Let's begin with an arginine. It sits on a helix of our target, a glutathione S-transferase domain-containing protein from Pseudomonadota, and it offers both a positive charge and a long hydrocarbon stem for a binder to lean on.

Here is the target: MTIRFYDLVGTDQRRMSPYGWRVRMALAHKGLDSEWVPVRFTDKEIIGFSGQKLVPVLVDGDTTIHDSWAIVNHLETAYPDRPSIFGDSGGKALAEFVMHWTNTQVHPHLIKLILGDVFRIVLPEDQSYFRESREKRFGMTLEAFTDQSPERLAAFRAALEPMRLCLASRPYLAGAAPSYADYALFGSLQWARCGSPLKLLDPSDPLYGWRQRLLESFDGMPGKAVGFAA

And here is the starting nanobody: QVQLQESGGGLVQPGGSLRLSCAASGSILSIYAMGWYRQVPGKERELVATILSDGSTNFADSARGRFTISRGNAKNTVYLQMNNLKPEDTAVYYCWSDRDGFASPETWGQGTQVTVSS

Predicted starting complex, target first:
């Protein structure tokens, strides 16, 4: 039975969710085939069977799972004969830390840099909803919220320092091979590549090379996704 | 699921102060934004104040300079300090949260009544 994966869609079939990209990398890591079911911002009824309104949602046989962390833990336990998403002992704890670090310390900087660009790749039928809901939430226009100044870009790059230091001596966070610890941050960077032409990483940054290796992983699956040049 | 519980509403005289609290429980570690909306009967809910996970804040014009928003330890409680209250601040105040600032629907509390009356 095919795994069904419900995740956001933008213009030109863009895969435009940081959490969706974490799941896409985990599915690829396990070598699991899946059917993407595109979800629009204004069509949340398509995931109503999940009992909630957040993507990603995964359906694996009779099991429905929402929340990207819960989904990847499901994949790990349900497919133990496939490569571990977390790698060795301690890898799940490392991945959980990187996930929380990304969500709380990295993603807030990223949103301020690129949300205006992301608006431009939202489907036309979703654009009124997207603008109105975000402007109501933030109390300002999308244009005023988005700040691509050198100062804001530098703050984003500074937030990445812990990961940059780790990658100075190894190709991936957990060692020689990628794991969900890498996918936790990569999902946000892949979201940004899909949604914004802004150059987030200097080519001399070890993270640039690390991201390039992940873009080329799984027969180039992440790099082939519609998006901007890194 | 995130669950939100408000407290601290009540009756206050014009010029007075109130402090609202909102406690988040459940899967709170990925919350991008928390804040406060208010609703007068027969009107739409309106933004009062937002605090983002990086500590930055935004206020509606009607609240700016009179209200402050802050976060407690472990970032699972949000406070709205309301000073120099006016009769037009009378409303039900709702805590809300947003998990990713991008794709998620908002989560709402049950609301707490604030009444400013002489």
């Amino acid at each position: 039975m095919t795994i069904r994966f419900y995740d956001l869609v933008g213009t030109d079939q863009r895969r435009m969710s940081p959490y969706g990209w974490r799941v896409r990398m985990a599915l690829a890591h396990k070598g699991l085939d899946s059917e993407w079911v595109p979800v629009r911002f204004t069509d949340k009824e398509i995931i109503g069977f999940s009992g909630q309104k957040l993507v990603p949602v995964l359906v694996d046989g009779d099991t429905t799972i929402h929340d990207s962390w819960a989904i990847v833990n499901h994949l790990e336990t349900a497919y133990p004969d496939r490569p571990s998403i977390f790698g060795d002992s301690g890898g799940k704890a490392l991945a959980e830390f990187v996930m929380h670090w990304t969500n709380t310390q990295v993603h807030p900087h990223l949103i301020k840099l690129i949300l205006g660009d992301v608006f431009r790749i939202v489907l036309p039928e979703d654009q009124s909803y997207f603008r109105e809901s975000r402007e109501k939430r933030f109390g300002m226009t999308l244009e005023a919220f988005t700040d691509q100044s050198p100062e804001r870009l530098a703050a984003f790059r500074a937030a990445l320092e812990p990961m940059r230091l780790c990658l100075a001596s190894r190709p991936y966070l957990a060692g020689a091979a990628p794991s969900y610890a890498d996918y936790a941050l990569f999902g946000s960077l892949q979201w940004a590549r899909c949604g914004s032409p802004l150059k987030l990483l200097d080519p001399s940054d070890p993270l640039y090379g690390w991201r390039q290796r992940l873009l080329e992983s799984f027969d180039g699956m992440p790099g082939k996704a519609v998006g901007f040049a890194a | 699921q995130v669950q939100l519980q408000e407290s601290g509403g009540g009756l206050v005289q014009p010029g007075g102060s109130l402090r609202l609290s909102c406690a988040a429980s459940g899967s709170i570690l990925s919350i991008y934004a928390m804040g406060w909306y208010r609703q007068v009967p027969g009107k739409e809910r309106e933004l009062v104040a937002t605090i983002l996970s990086d500590g930055s804040t935004n206020f509606a014009d009607s609240a700016r300079g009179r209200f402050t928003i802050s976060r407690g330890n472990a970032k699972n409680t949000v406070y709205l300090q309301m000073n120099n209250l006016k009769p037009e601040d009378t409303a039900v105040y709702y805590c809300w949260s947003d998990r990713d600032g991008f794709a998620s629907p908002e989560t709402w509390g049950q609301g707490t009544q604030v009444t400013v009356s002489s």

Numbering runs sequentially along each chain, without an antibody scheme. Every structure and binding verdict here came from computation rather than experiment.

That arginine was target R137, and the binder's CDR3 gathered W96, D98 and E106 around it. Binder F102 reached into a hydrophobic pocket that included target P18, F41, V118, F130 and W191, while CDR1 and CDR2 covered the surface around target K112, F138 and F145. Each mutant was made from the best design so far, which I'll call the parent.

## Positions 96 and 98

The binder with W to E at position 96 and D to W at position 98 was predicted to roughly match the parent, which stayed in place. Both original CDR3 residues had rested against target R137, with D98 adding a salt bridge. In the mutant, E96 found no lasting partner, while W98 lay against the arginine. Perhaps one tryptophan stood in for the other.

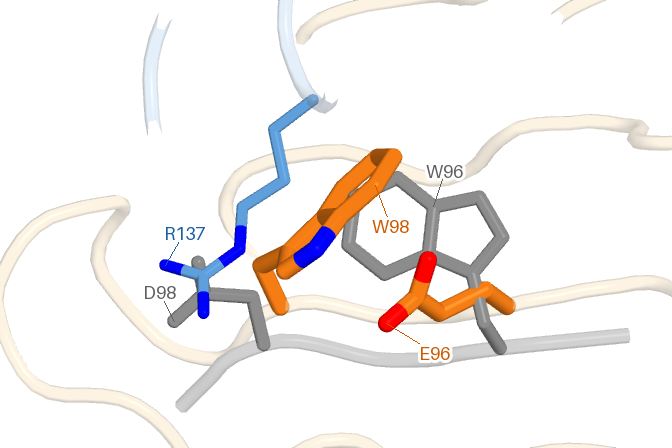
W to E at position 96 and D to W at position 98 beside target R137, with old side chains gray, new ones orange and target residues blue. Only one of the repeated predictions is pictured each time, with dashes for its possible hydrogen bonds; only those that persist from model to model count as bonds in the text.

## Positions 52 and 100

With the parent as the baseline, L to R at position 52 and D to I at position 100 lowered predicted affinity. In CDR2, L52 had touched target F145. In CDR3, D100 had met target Y19 and hydrogen-bonded through its backbone to target H107. The mutant could not be placed reliably. Either a charge beside a phenylalanine or the loss of the aspartate might have been responsible.

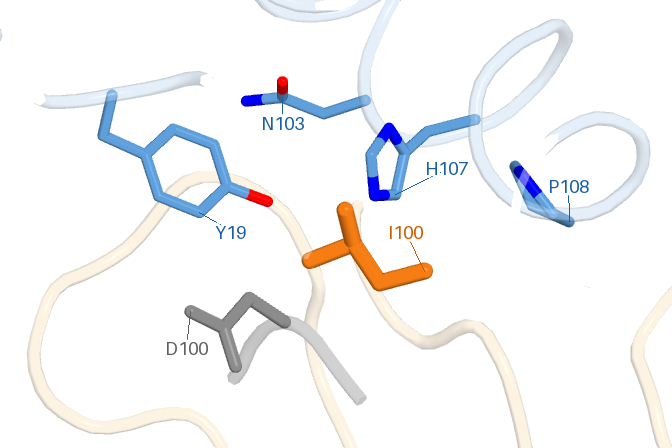
D to I at position 100, with target Y19, N103, H107 and P108.

## Positions 58 and 98

Here's the takeaway for N to S at position 58 and D to F at position 98: predicted binding deteriorated. Binder N58, in CDR2, had hydrogen-bonded to the backbone of target F138 and touched M140, while binder D98 had paired with target R137. No trustworthy pose emerged. Since the first mutant had tolerated an aromatic residue at 98, I can't simply blame the missing salt bridge.

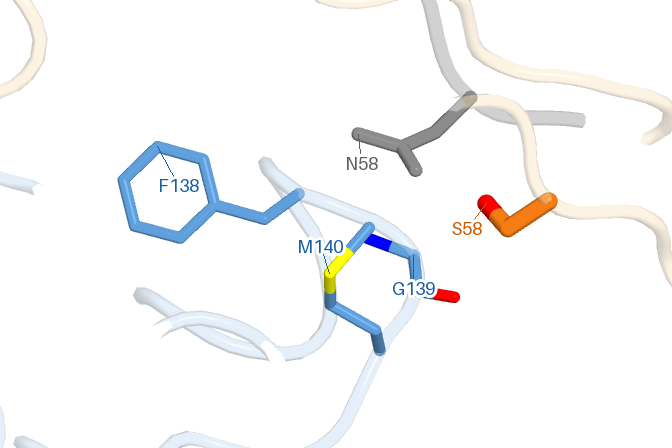
N to S at position 58, with target F138, G139 and M140.

## Positions 99 and 105

We turn to R to G at position 99 and P to L at position 105: modelled binding worsened. In CDR3, R99 had only grazed target L54 and D67, whereas P105 had sat against L54. The mutant's placement was uncertain. Adding glycine and removing proline can each loosen a loop, which may have mattered here.

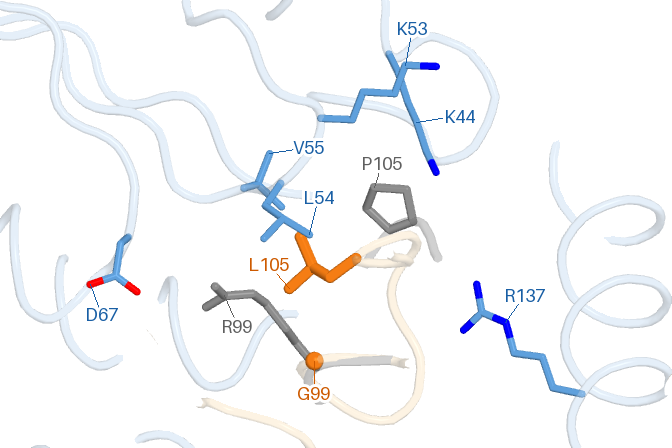
R to G at position 99 and P to L at position 105, overlaid on the parent's pose, with target residues including L54, D67 and R137.

## Position 101

The binder with G to Q at position 101 probably underperformed the parent in the prediction. This CDR3 glycine had brushed target I111, L115, R134 and F138, and its replacement gave no dependable pose. Glutamine may have lacked room, or the loop may have needed backbone angles that suit glycine.

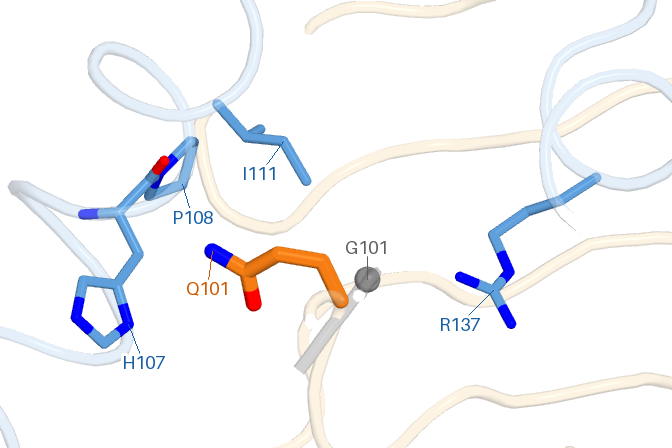
G to Q at position 101, with target H107, P108, I111 and R137.

## Position 56

Relative to the parent, S to T at position 56 raised predicted affinity, and this mutant became the new parent. The CDR2 serine had hydrogen-bonded to target K112, yet the threonine hardly reached it. Meanwhile, binder N58 gained contact with target G139. The branched side chain may have settled the loop differently, but the contacts alone didn't explain the gain.

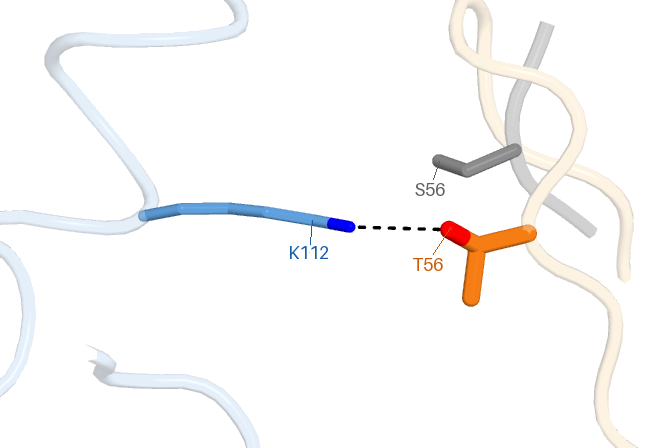
S to T at position 56, with target K112.

## Position 100

The takeaway for D to L at position 100 was that computed binding deteriorated sharply. Binder D100 had nestled against target Y19, its backbone bonded to target H107, and with leucine the complex had no convincing arrangement. Leucine resembles aspartate in shape, so this single mutation suggested that polarity or charge mattered. The earlier mutant carrying isoleucine here fitted that reading.

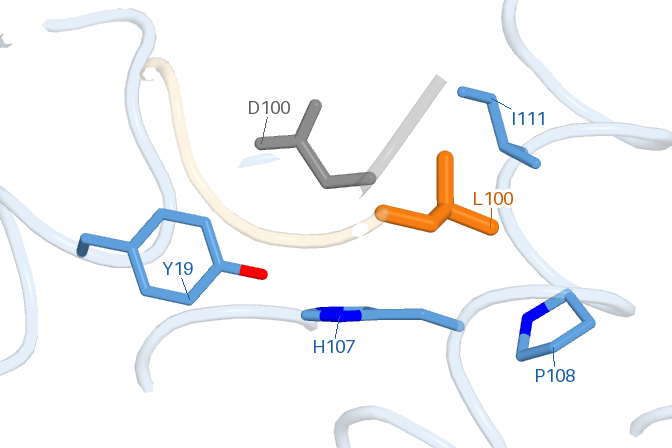
D to L at position 100, with target Y19, H107, P108 and I111.

## Position 99

Next came R to H at position 99, and predicted binding worsened. The arginine's faint contact with target L54 and D67 gave way to no consistent contact at all. That was a small change to account for the result. One possibility, which also fitted the glycine mutant, was a lost long-range attraction to target D67.

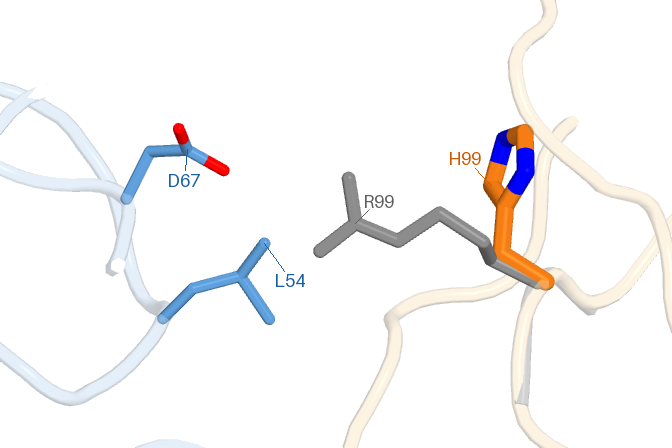
R to H at position 99, with target L54 and D67.

## Positions 32 and 106

The binder with Y to R at position 32 and E to K at position 106 was predicted to fall far short of the parent. In CDR1, Y32 had lain among target P108, I111, F138 and F145, while E106 in CDR3 had formed a salt bridge with target R137. The mutant had no reliable pose. One positive charge would have faced a hydrophobic patch and the other an arginine, so either could have been costly.

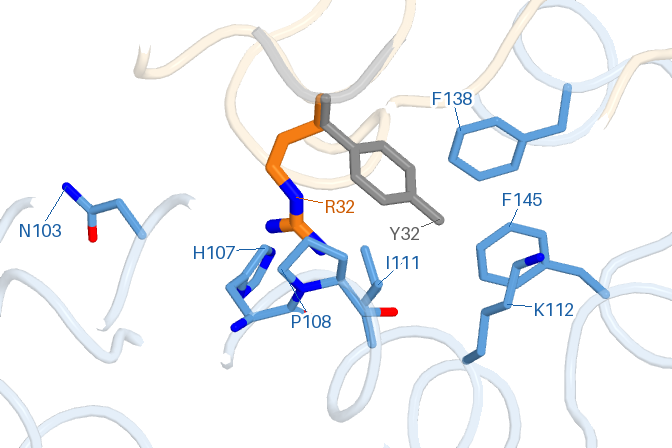
Y to R at position 32, overlaid on the parent's pose, with target residues including P108, I111, F138 and F145.

## Position 105

Against the parent, P to L at position 105, this time alone, greatly lowered predicted affinity. The proline had leaned on target L54, and with leucine the binder's position became unclear. Leucine could have supplied a hydrophobic contact too, so I'd infer that the proline ring helped shape CDR3.

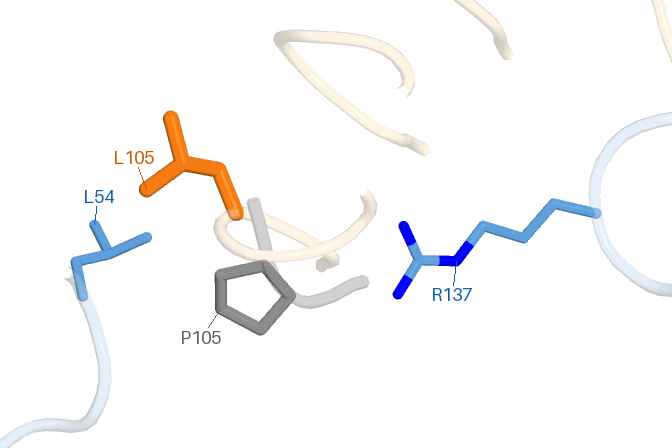
P to L at position 105, overlaid on the parent's pose, with target L54 and R137.

## Positions 32 and 58

Here's the takeaway for Y to F at position 32 and N to G at position 58: predicted binding improved, and both were carried forward. Binder F32 kept the tyrosine's contacts with target P108, I111, F138 and F145, a nonpolar patch that seemed not to need the hydroxyl. Binder G58 gave up hydrogen bonds to the backbone of target F138 and G139, merely skimming that stretch. Elsewhere, binder T50 came against target F138, and binder S104 lost its backbone bond to target R137. Neither mutation was tried alone, so the credit belongs to the pair.

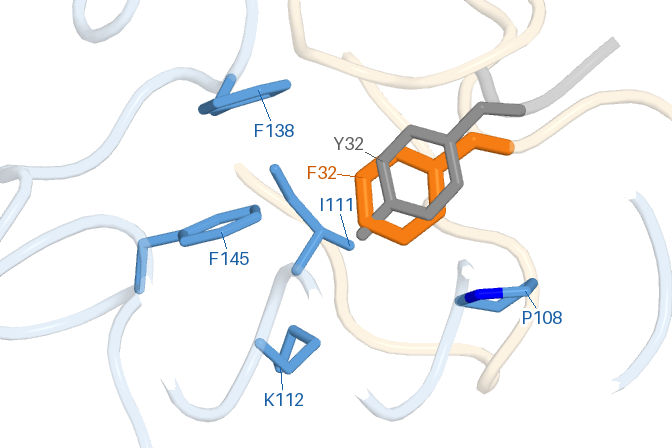
Y to F at position 32, with target P108, I111, K112, F138 and F145.

## Position 58

Now consider G to T at position 58: modelled binding held about level, and the parent kept its glycine. Where glycine had made only glancing contact, threonine hydrogen-bonded to the backbone of target F138 and pressed on G139. Binder S104 regained its bond to target R137, while binder T50 left target F138. These exchanges may have cancelled out.

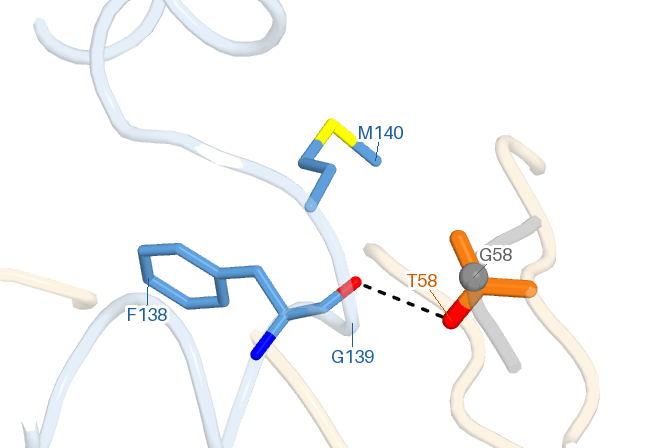
G to T at position 58, with target F138, G139 and M140.

## Positions 103 and 106

The binder with A to I at position 103 and E to I at position 106 was predicted to outbind the parent, and replaced it. In CDR3, A103 had scarcely reached target L54 and R134, but I103 fitted against target L8, Y19 and F41. Binder I106 stayed against target R137 without the glutamate's salt bridge. Added hydrophobic burial plausibly outweighed that loss, though the two contributions weren't separated.

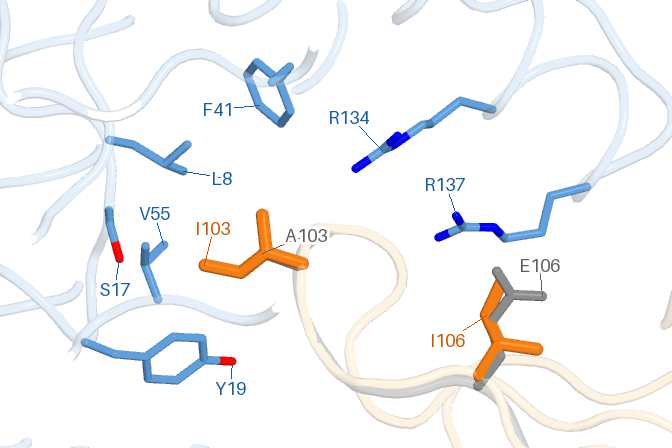
A to I at position 103 and E to I at position 106, with target residues including L8, Y19, F41 and R137.

## Positions 52 and 54

With the parent as the baseline, L to D at position 52 and D to Y at position 54 lowered predicted affinity steeply. In the parent's CDR2, L52 had covered target F138 and F145, and D54 had formed salt bridges with target K112 and R152. Now binder D52 paired with K112, while Y54 lay against target P108, H109, K112 and R152 and hydrogen-bonded to H109. Binder T50 lost a bond to the backbone of target R137, and binder D100 lost its packing against target H107. The new contacts apparently couldn't replace the old hydrophobic cover and charge pairing.

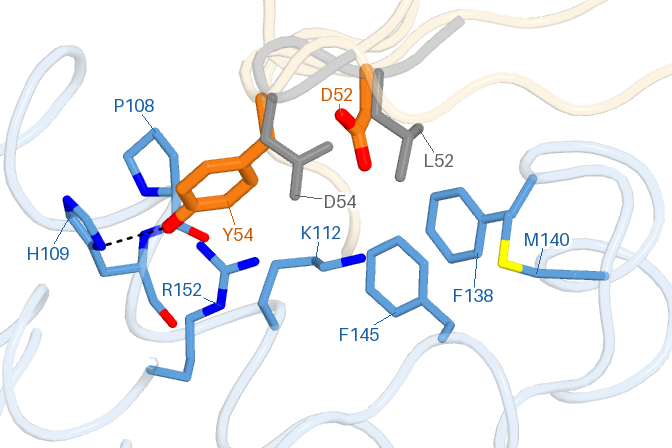
L to D at position 52 and D to Y at position 54, with target residues including H109, K112, F138, F145 and R152.

## Position 50

For T to E at position 50, the takeaway was that predicted binding deteriorated severely. This CDR2 threonine had hydrogen-bonded to the backbone of target R137 and rested on F138. The mutant yielded no credible pose, perhaps because a longer, charged side chain couldn't be buried there.

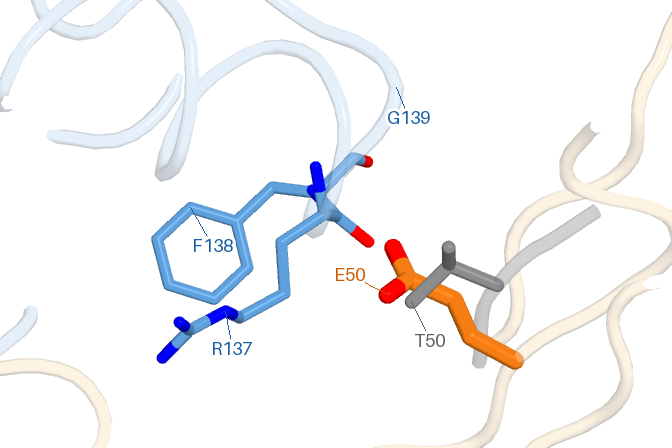
T to E at position 50, with target R137, F138 and G139.

## What this target wanted

The best design overall carried S to T at position 56, Y to F at position 32, N to G at position 58, A to I at position 103 and E to I at position 106. It was predicted to bind far better than the start, with a confidently modelled interface.

Here is its sequence: QVQLQESGGGLVQPGGSLRLSCAASGSILSIFAMGWYRQVPGKERELVATILSDGTTGFADSARGRFTISRGNAKNTVYLQMNNLKPEDTAVYYCWSDRDGFISPITWGQGTQVTVSS

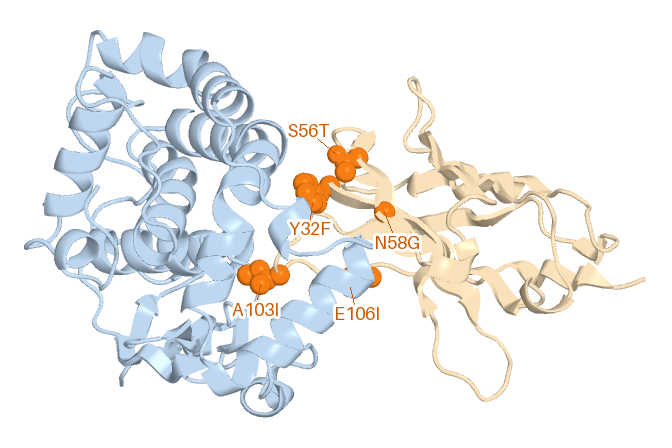
The final complex, with the target pale blue, the binder pale orange and side chains that differ from the start as orange spheres.

So what did the predictions favor? In CDR3, they favored hydrophobic side chains: binder F102, never mutated, in its pocket, and I103 beside target L8, Y19 and F41. Around target R137, binder W96, D98 and I106 combined nonpolar contact with a salt bridge. Over target F138 and F145, the favored binder had an aromatic ring at 32 and leucine at 52, with a compact threonine at 50 alongside. Aspartate at 54 answered target K112 and R152, threonine was preferred to serine at 56, and glycine or threonine served at 58.

The predictions argued against hydrophobic replacements for binder D100, and against replacing R99, P105 or, less certainly, G101. They also disfavored charge at binder position 50 and, on the evidence of paired mutations only, at 32 and 52, where the binder met the target's phenylalanines.